# Reading an antibody interface with a TonB C-terminal domain-containing protein

The target, a TonB C-terminal domain-containing protein from Verrucomicrobiales: MPPPQKGYKVINHRDVQYRWIMQNRRGINELVIVANAPVNGQVLNVELPRIVSYDMVTEAIDYANANGWKPNEEAPVLRCKWLRKGFELVV

The starting antibody Fv, with heavy and light variable domains: VH: EVKLVESGGGLVKPGGSLKLSCAASGFDIDWNFMSWVRQTADKRLEWVASINIDGDKYYSGSVKGRFTISRDIARNILYLQMSSLRSEDTAMYYCARLTITFHKYPHWGQGTLVTVSS VL: DVVVTQTPLSLPVSLGDQASISCRSSEVLDDEFELMFLEWYLQKPGQSPKLLIYKADDRAPGVPDRFSGSGSGTDFTLKISRVEAEDLGVYYCFDLSGTDFKFGGGTKLEIK

The predicted pose of the binder on its target:
């Protein structure tokens, strides 16, 4: 099953293509990232502050890849949060 | 070099309209949280409006419904469309990159003066 | 609606003095992200404001170490350990944590 594409923006980072969208749900500003892959891979969900830059998108990808994100395998959503000292995983 | 240059200020009567422009160079406006901030003659600073990287727009309560922030990504220009202007909108209007991340810091332009007077 | 109160409004000093400026927000700055979105700016005559401190206590690049920010919750302080002539101007705190972003009313640092 292909990843969702409607409303997503495309980003190329370290020679890999991803799709992302920013969503406000229940007052939380959330960044949703999926790899642009033929399989429906693990979704990355990032809780963000109101003020966001593009660097947060690329840094979230790097953090997730270093912390067990499986963009080419189906798995429950990986959740992380942008904090003062960097990202942390959310249980 | 990061540079922000505002233009479009001038004298306008109450109830009138004016569109401000901010030409950005040295960075991409759609990659940053871009804002308008104004300064009145008494030197008070007031945030006016912002647009986030995803295109979401935020307005101070004092301008909501009267002002519209927008951008032309291809030309790297930020806009502020002002309508139903009031005397209290008289100020120096600054274009600002208010993004604070691990790699970027705020940068402000030189400002453009808007005077609302009958 | 967030109110940001900055004191004093005017701070006359002699060069070499320590200066202290207070910023108080009517609401606790949002700690949901462990970020305190509280900034300090200096505006010299004829210039746009320039960032001194971000996240309450981090100095911006190129800002001398005589500037320090501190505080948490609703109460924040900017200190200048030894005022120099280049430090004169108007200081603003800026609270970016709420629905509306709010500046303090400003503090004019001037020679007595």
């Amino acid at each position: 099953m292909p990843p969702p594409q409607k409303g997503y923006k495309v980003i190329n980072h370290r020679d890999v293509q991803y799709r992302w969208i920013m969503q406000n749900r229940r007052g939380i500003n959330e960044l949703v990232i999926v790899a642009n892959a033929p399989v429906n891979g693990q979704v990355l969900n990032v809780e963000l502050p109101r003020i966001v830059s593009y660097d947060m998108v690329t840094e979230a990808i790097d953090y997730a890849n270093a912390n067990g994100w499986k963009p080419n395998e189906e798995a429950p959503v990986l959740r992380c949060k942008w904090l003062r000292k960097g990202f942390e995983l959310v249980v | 070099e990061v540079k922000l240059v505002e233009s479009g200020g001038g004298l306008v009567k109450p109830g009138g309209s004016l569109k401000l422009s901010c030409a950005a160079s040295g960075f991409d406006i759609d990659w940053n949280f871009m804002s308008w901030v104004r300064q009145t003659a008494d030197k008070r600073l007031e945030w006016v409006a912002s647009i986030n990287i995803d295109g979401d727009k935020y307005y101070s309560g004092s301008v909501k419904g009267r002002f519209t922030i927008s951008r032309d990504i291809a030309r790297n220009i930020l806009y502020l469309q002002m309508s139903s202007l009031r005397s209290e909108d008289t100020a120096m209007y600054y274009c600002a990159r208010l993004t604070i991340t691990f790699h970027k810091y705020p940068h402000w332009g030189q400002g453009t003066l808007v005077t609302v007077s009958s | 609606d967030v109110v940001v109160t900055q004191t004093p409004l005017s701070l006359p000093v002699s060069l070499g003095d320590q200066a202290s400026i207070s910023c108080r927000s009517s609401e606790v700055l949002d700690d949901e992200f462990e970020l305190m979105f509280l900034e300090w700016y200096l505006q010299k005559p004829g210039q746009s404001p320039k960032l001194l401190i971000y996240k309450a206590d981090d100095r911006a690049p190129g800002v001398p170490d005589r500037f320090s920010g501190s505080g948490s919750g609703t109460d924040f302080t900017l200190k200048i350990s030894r005022v120099e002539a280049e430090d004169l101007g108007v200081y603003y705190c800026f609270d970016l944590s709420g629905t509306d972003f709010k500046f303090g009313g400003g503090t004019k640092l001037e020679i007595k």

The site centres on the target stretch from Pro49 to Met56, a loop running into a helix. The heavy chain covers much of it, and both chains meet Arg50 and Ile51. The light chain also reaches a second target patch, from Lys81 to Arg84.

Antibody residues are labelled heavy or light and numbered sequentially along each chain. None of these antibodies has been made or assayed, so every structure and outcome is a computed prediction.

## 1. What comes of light Glu32 to Gln with light Met36 to Glu?

Light Glu32 touches target Ile28 and bonds through its backbone to Lys81, but lies near the similarly charged Glu47. Light Met36 grazes target Arg84. Predicted binding is stronger, and this candidate becomes the current lead.

Light Gln32 keeps both contacts without the charge, while light Glu36 has no steady partner. Reduced repulsion may contribute, but neither substitution is tested alone.

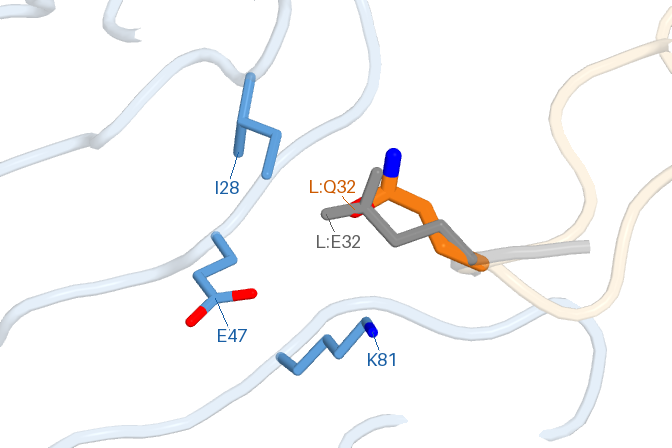
Light Glu32 to Gln, with the old side chain gray, the new one orange, and target Ile28, Glu47 and Lys81 blue. These views use one predicted model apiece and draw its polar contacts as dashes; a bond that most other predictions lack is treated as absent in the text.

## 2. What about heavy Asn52 to Phe, heavy Thr101 to Ser and light Glu34 to Asp?

Heavy Asn52 hydrogen-bonds to the backbone of target Arg50, heavy Thr101 bonds to target Asp55, and light Glu34 rests on target Leu83. The combination is expected to hurt, so the lead stands.

Heavy Phe52 lies against target Arg50 and heavy Ser101 against target Met56, but both hydrogen bonds disappear, a plausible cost. The shorter light Asp34 hardly reaches target Leu83.

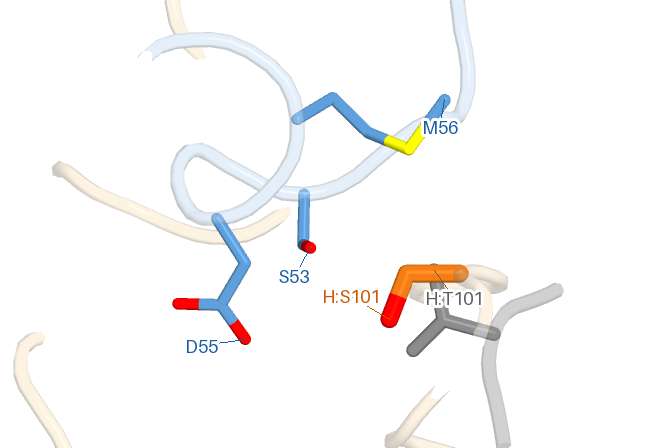
Heavy Thr101 to Ser beside target Ser53, Asp55 and Met56.

## 3. How do heavy Trp31 to Phe, heavy Tyr58 to Phe and light Asp58 to Asn fare?

Heavy Trp31 meets target Tyr54 through packing and a backbone hydrogen bond. Heavy Tyr58 leans on target Arg50, and light Asp58 forms a salt bridge with target Arg84. Predicted binding is essentially unchanged, and the lead stays.

Both new rings preserve the old contacts. Light Asn58 loses the bridge, but light Glu36 picks one up with the same arginine, perhaps compensating.

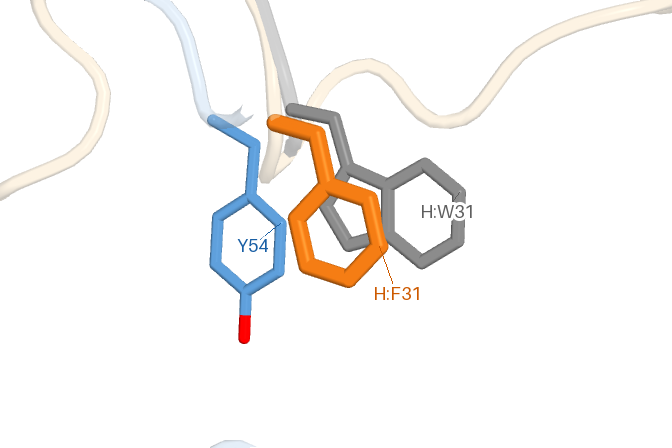
Heavy Trp31 to Phe beside target Tyr54.

## 4. What follows from heavy Phe33 to Leu and heavy Tyr58 to Gln?

The two rings sit against target Ile51 and Arg50, respectively. Predicted binding is weaker, and the candidate is dropped.

Heavy Leu33 still reaches target Ile51, but heavy Gln58 only brushes target Arg50. Thinner packing around the central loop may be responsible.

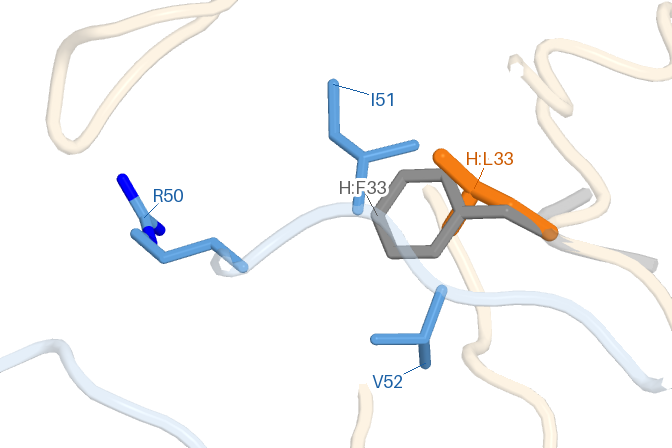
Heavy Phe33 to Leu with target Arg50, Ile51 and Val52.

## 5. What do heavy Leu98 to Tyr and light Phe101 to Tyr do?

Both face target Ile51, the leucine in passing and the phenylalanine closely. The pair is expected to hurt badly and is not kept.

Neither tyrosine makes more than glancing contact. The space around this nonpolar target residue may tolerate extra bulk or hydroxyl groups poorly.

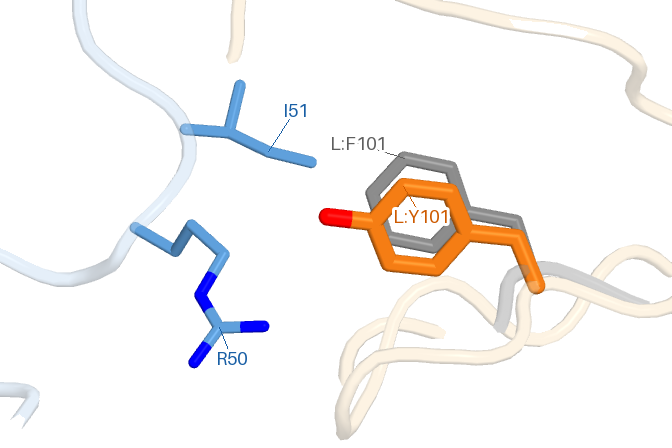
Light Phe101 to Tyr near target Arg50 and Ile51, with the old binder overlaid on the new pose.

## 6. How does heavy Tyr58 to Trp combine with light Glu34 to Tyr?

Heavy Tyr58 contacts target Arg50, while light Glu34 touches target Leu83 near Glu88. Predicted binding is much weaker, leaving the lead in place.

Heavy Trp58 still meets the arginine, but light Tyr34 finds no lasting partner. Heavy Ile100 and light Phe33 both lose target Trp82, suggesting that the disturbance spreads.

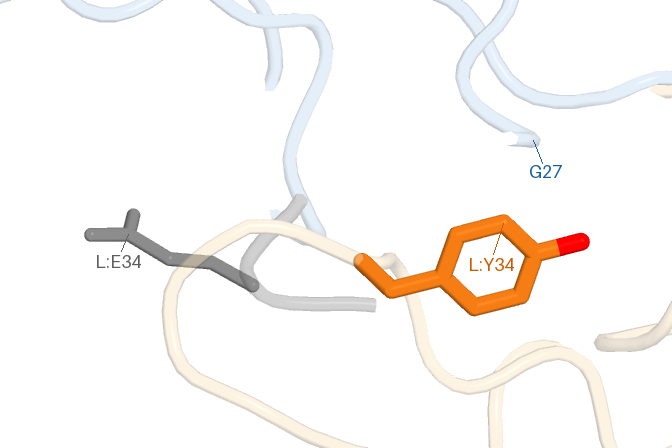
Light Glu34 to Tyr near target Gly27, with the old binder overlaid on the new pose.

## 7. What happens with heavy Asn52 to Met, light Glu34 to Leu and light Leu35 to Tyr?

Heavy Asn52 bonds to the target backbone at Arg50, and the two light residues cover target Trp82 to Arg84. These substitutions are expected to hurt greatly and are discarded.

The model cannot place this candidate reliably, so no new contacts can explain the result.

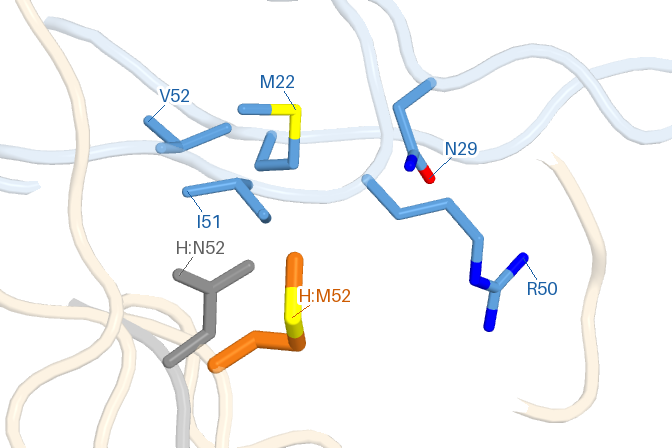
Heavy Asn52 to Met with target Met22, Arg50 and Val52.

## 8. Where do heavy Asn52 to Tyr and heavy Ile100 to Phe take the design?

Heavy Asn52 holds the backbone of target Arg50, while heavy Ile100 nestles among target Pro49, Ile51 and Trp82. Predicted binding is weaker, so neither carries forward.

Heavy Tyr52 touches target Met22, Arg50 and Val52 but lacks the hydrogen bond, and heavy Phe100 retains only target Ile51. Larger rings apparently do not replace the original fit.

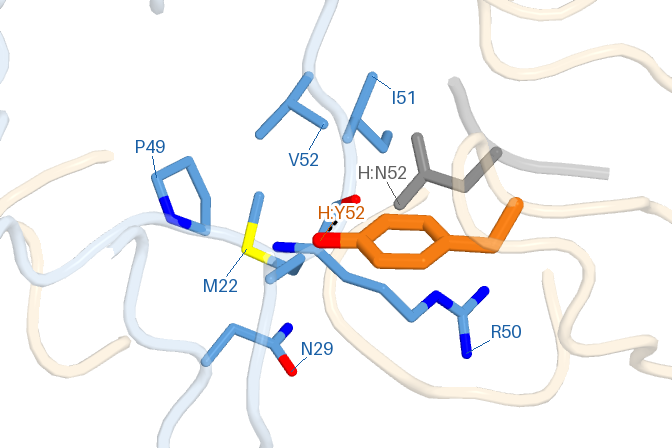
Heavy Asn52 to Tyr among target Met22, Arg50 and Val52.

## 9. What is the effect of heavy Thr99 to Gln and light Glu34 to Val?

Heavy Thr99 skims target Ile51, and light Glu34 lies on target Leu83. Predicted binding is far weaker, and the lead remains.

Heavy Gln99 gains a hydrogen bond to target Ser53. However, light Val34 makes only faint contact and neighbouring light Phe33 leaves target Leu48 and Pro49, which may outweigh that bond.

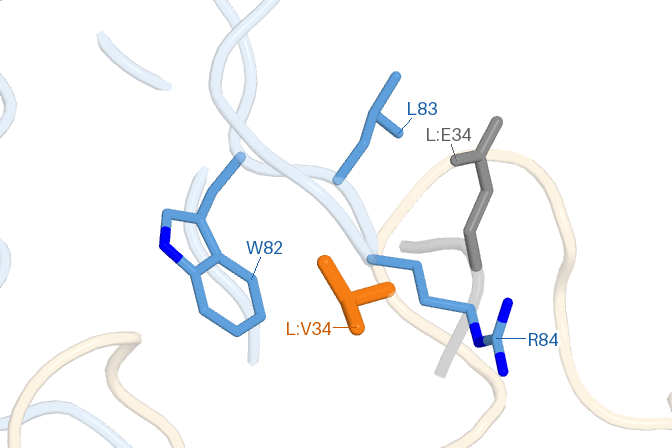
Light Glu34 to Val beside target Trp82, Leu83 and Arg84.

## 10. How about heavy Asn52 to Thr with heavy Tyr58 to Arg?

Both original residues engage target Arg50, one by hydrogen bonding and one by packing. The change is expected to hurt and is set aside.

Heavy Thr52 has no stable contact, and heavy Arg58 puts positive charge beside the target arginine. The missing bond and the repulsion could each contribute.

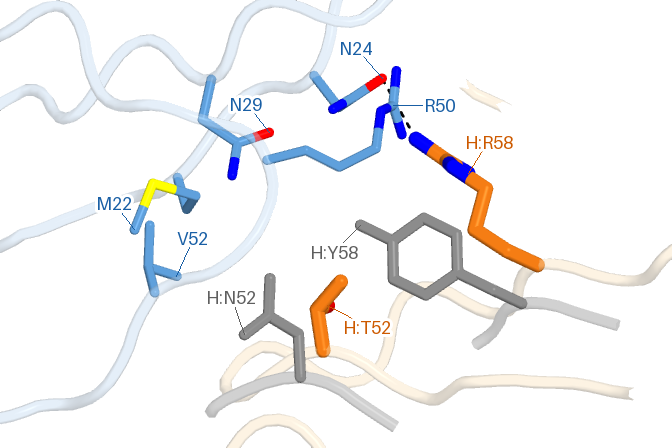
Heavy Tyr58 to Arg and heavy Asn52 to Thr near target Met22, Arg50 and Val52.

## 11. What results from heavy Phe33 to Leu and heavy Tyr58 to Glu?

These again replace the rings against target Ile51 and Arg50. Predicted binding is much weaker, and the lead is retained.

Both new side chains scarcely touch the target, and heavy Glu58 forms no salt bridge. Candidate 4 differs only in having Gln there, so negative charge near an arginine appears insufficient by itself.

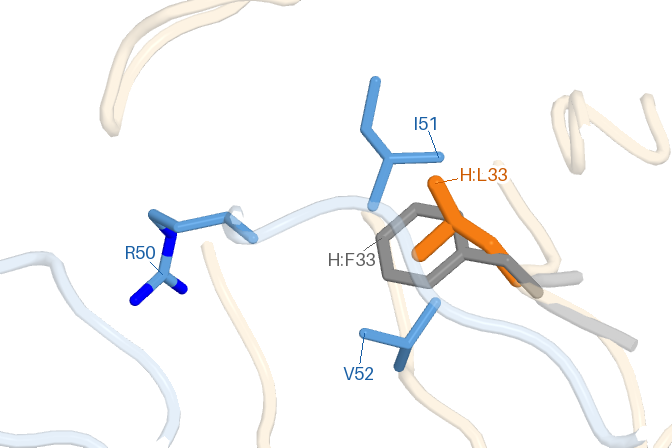
Heavy Phe33 to Leu facing target Arg50, Ile51 and Val52.

## 12. What do heavy Asn32 to Leu and light Gln32 to Tyr change?

Heavy Asn32 grazes target Val52, while light Gln32 contacts target Ile28 and Lys81. The pair is expected to help, making this candidate the current lead.

Light Tyr32 keeps those contacts, lies against target Glu47 and Lys81, and hydrogen-bonds to Glu47. Heavy Leu32 stays peripheral. The ring and hydroxyl offer a plausible explanation, though their share is not isolated.

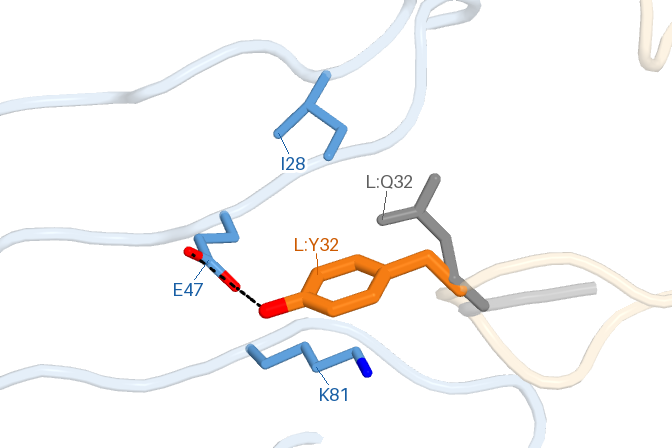
Light Gln32 to Tyr among target Ile28, Glu47 and Lys81.

## 13. How do heavy Tyr58 to Asp, light Phe37 to Val and light Phe101 to Ile play out?

Heavy Tyr58 meets target Arg50, light Phe37 covers target Pro49, and light Phe101 touches target Arg50 and Ile51. Predicted binding is far weaker, so candidate 12 remains the lead.

Heavy Asp58 forms a salt bridge with target Arg50, but both smaller light residues largely lose contact. The missing aromatic packing probably outweighs the bridge.

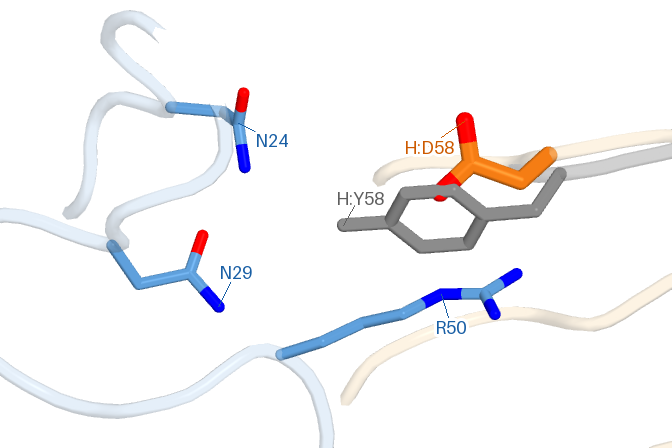
Heavy Tyr58 to Asp near target Asn24, Asn29 and Arg50.

## 14. What comes of heavy Trp31 to Tyr, heavy Lys104 to Asp and light Tyr32 to Glu?

Heavy Trp31 rests on target Tyr54, heavy Lys104 has no steady partner, and light Tyr32 spans target Ile28, Glu47 and Lys81. Predicted binding is about the same, and the lead is unchanged.

Heavy Tyr31 preserves the contacts. Heavy Asp104 and light Glu32 approach the acidic target Asp55 and Glu47, respectively, but a salt bridge from light Glu32 to target Lys81 may offset this.

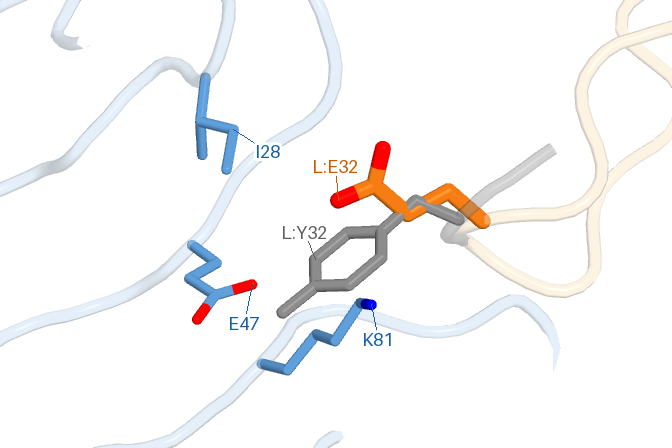
Light Tyr32 to Glu beside target Ile28, Glu47 and Lys81.

## 15. What about heavy Trp31 to Asn, heavy Asp54 to Tyr and light Phe101 to Trp?

Heavy Trp31 contacts target Tyr54, heavy Asp54 touches target Trp20 and Met22, and light Phe101 meets target Arg50 and Ile51. The trio is expected to hurt severely and is rejected.

No dependable binding arrangement emerges, leaving the cause unresolved.

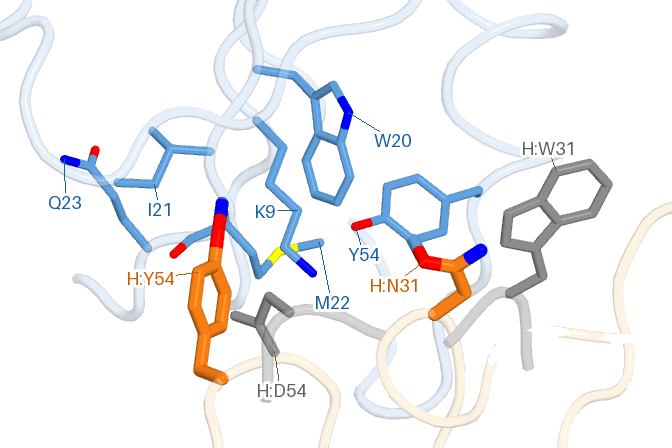
Heavy Asp54 to Tyr and heavy Trp31 to Asn with target Lys9, Trp20, Met22 and Tyr54.

## 16. How does heavy Asp54 to Glu fare with heavy Thr101 to Ile?

Heavy Asp54 lies against target Trp20 and Met22, while heavy Thr101 bonds to target Asp55 and touches Met56. Predicted binding is much weaker, and neither substitution is kept.

Heavy Glu54 pairs with target Lys9, and heavy Ile101 contacts target Met56 and Trp82 but has no hydroxyl for Asp55. Heavy Asn52 also loses its bonds to the target backbone. The new contacts seem a poor trade.

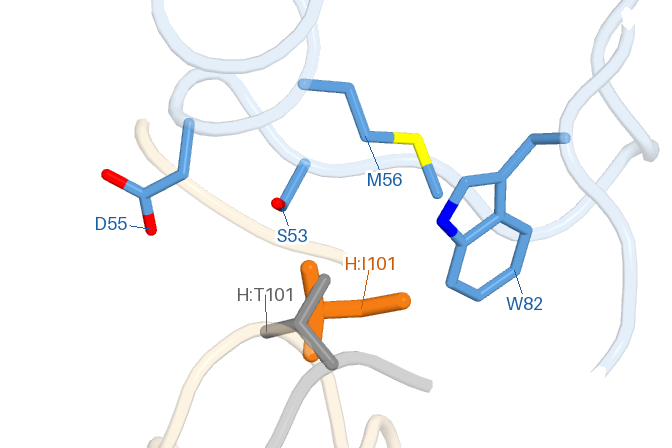
Heavy Thr101 to Ile among target Ser53, Asp55, Met56 and Trp82.

## 17. What follows from heavy Trp31 to Tyr, heavy Phe33 to Tyr and heavy Tyr58 to Asp?

These rings sit against target Tyr54, Ile51 and Arg50, respectively. Predicted binding is stronger, and the candidate becomes the current lead.

Both new tyrosines preserve the old contacts, while heavy Asp58 packs against target Arg50 and adds a salt bridge. Unlike candidate 13, this one retains light Phe37 and Phe101. The bridge may pay off when surrounding packing survives, although the tyrosines could also contribute.

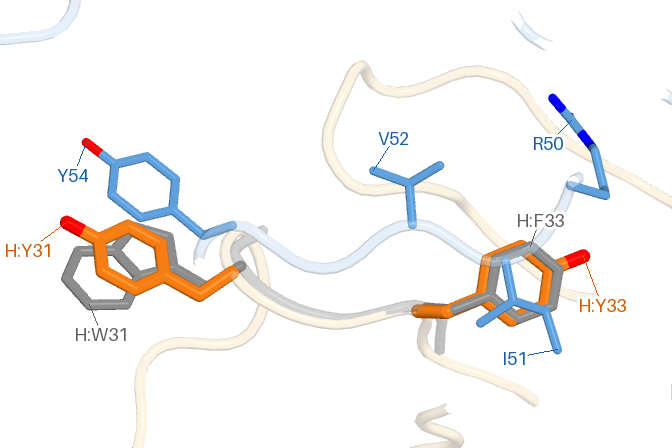
Heavy Trp31 to Tyr and heavy Phe33 to Tyr beside target Arg50, Ile51, Val52 and Tyr54.

## Which design comes out ahead?

Candidate 17 is the overall best, with predicted binding far stronger than at the start. It carries heavy Tyr31, Leu32, Tyr33 and Asp58, together with light Tyr32 and Glu36.

Its sequence: VH: EVKLVESGGGLVKPGGSLKLSCAASGFDIDYLYMSWVRQTADKRLEWVASINIDGDKDYSGSVKGRFTISRDIARNILYLQMSSLRSEDTAMYYCARLTITFHKYPHWGQGTLVTVSS VL: DVVVTQTPLSLPVSLGDQASISCRSSEVLDDYFELEFLEWYLQKPGQSPKLLIYKADDRAPGVPDRFSGSGSGTDFTLKISRVEAEDLGVYYCFDLSGTDFKFGGGTKLEIK

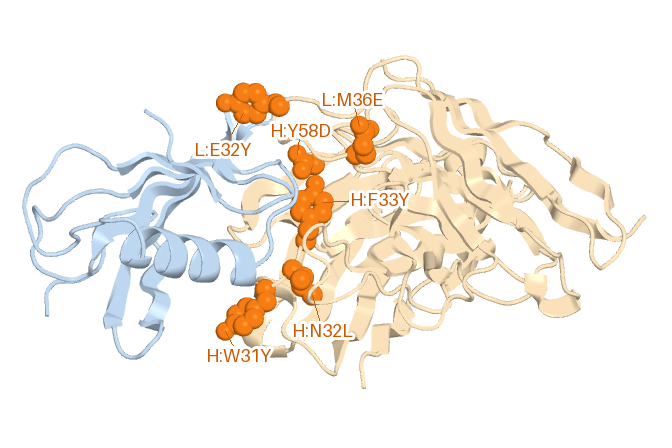
The final complex, with the target pale blue, the binder pale orange and side chains that differ from the start as orange spheres.

## What does this target want from a binder?

Because substitutions come in groups, preferences at single positions remain inferences. Around target Pro49 and Ile51, the predictions favor close nonpolar packing from an aromatic ring at heavy 33, Ile at heavy 100, and Phe at light 37 and 101. Against target Tyr54, heavy 31 appears to accept Trp, Phe or Tyr.

For polar contacts, they favor compact side chains: heavy Asn52 for the target loop's backbone, heavy Thr101 for target Asp55, and heavy Asp56 and Asp58 for target Arg50.

At the second patch, they favor light Tyr32 beside target Glu47 and Lys81, though Glu is tolerated in one combination. Light Phe33, Glu34 and Leu35 cover target Lys81 to Arg84, with light-chain acids pairing with that arginine.

The predictions disfavor every candidate that replaces heavy Asn52, heavy Thr101, light Glu34 or light Phe101, as well as those with Leu at heavy 33 or Arg at heavy 58. A new hydrogen bond or salt bridge tends to be favored only when the existing packing and polar contacts largely survive.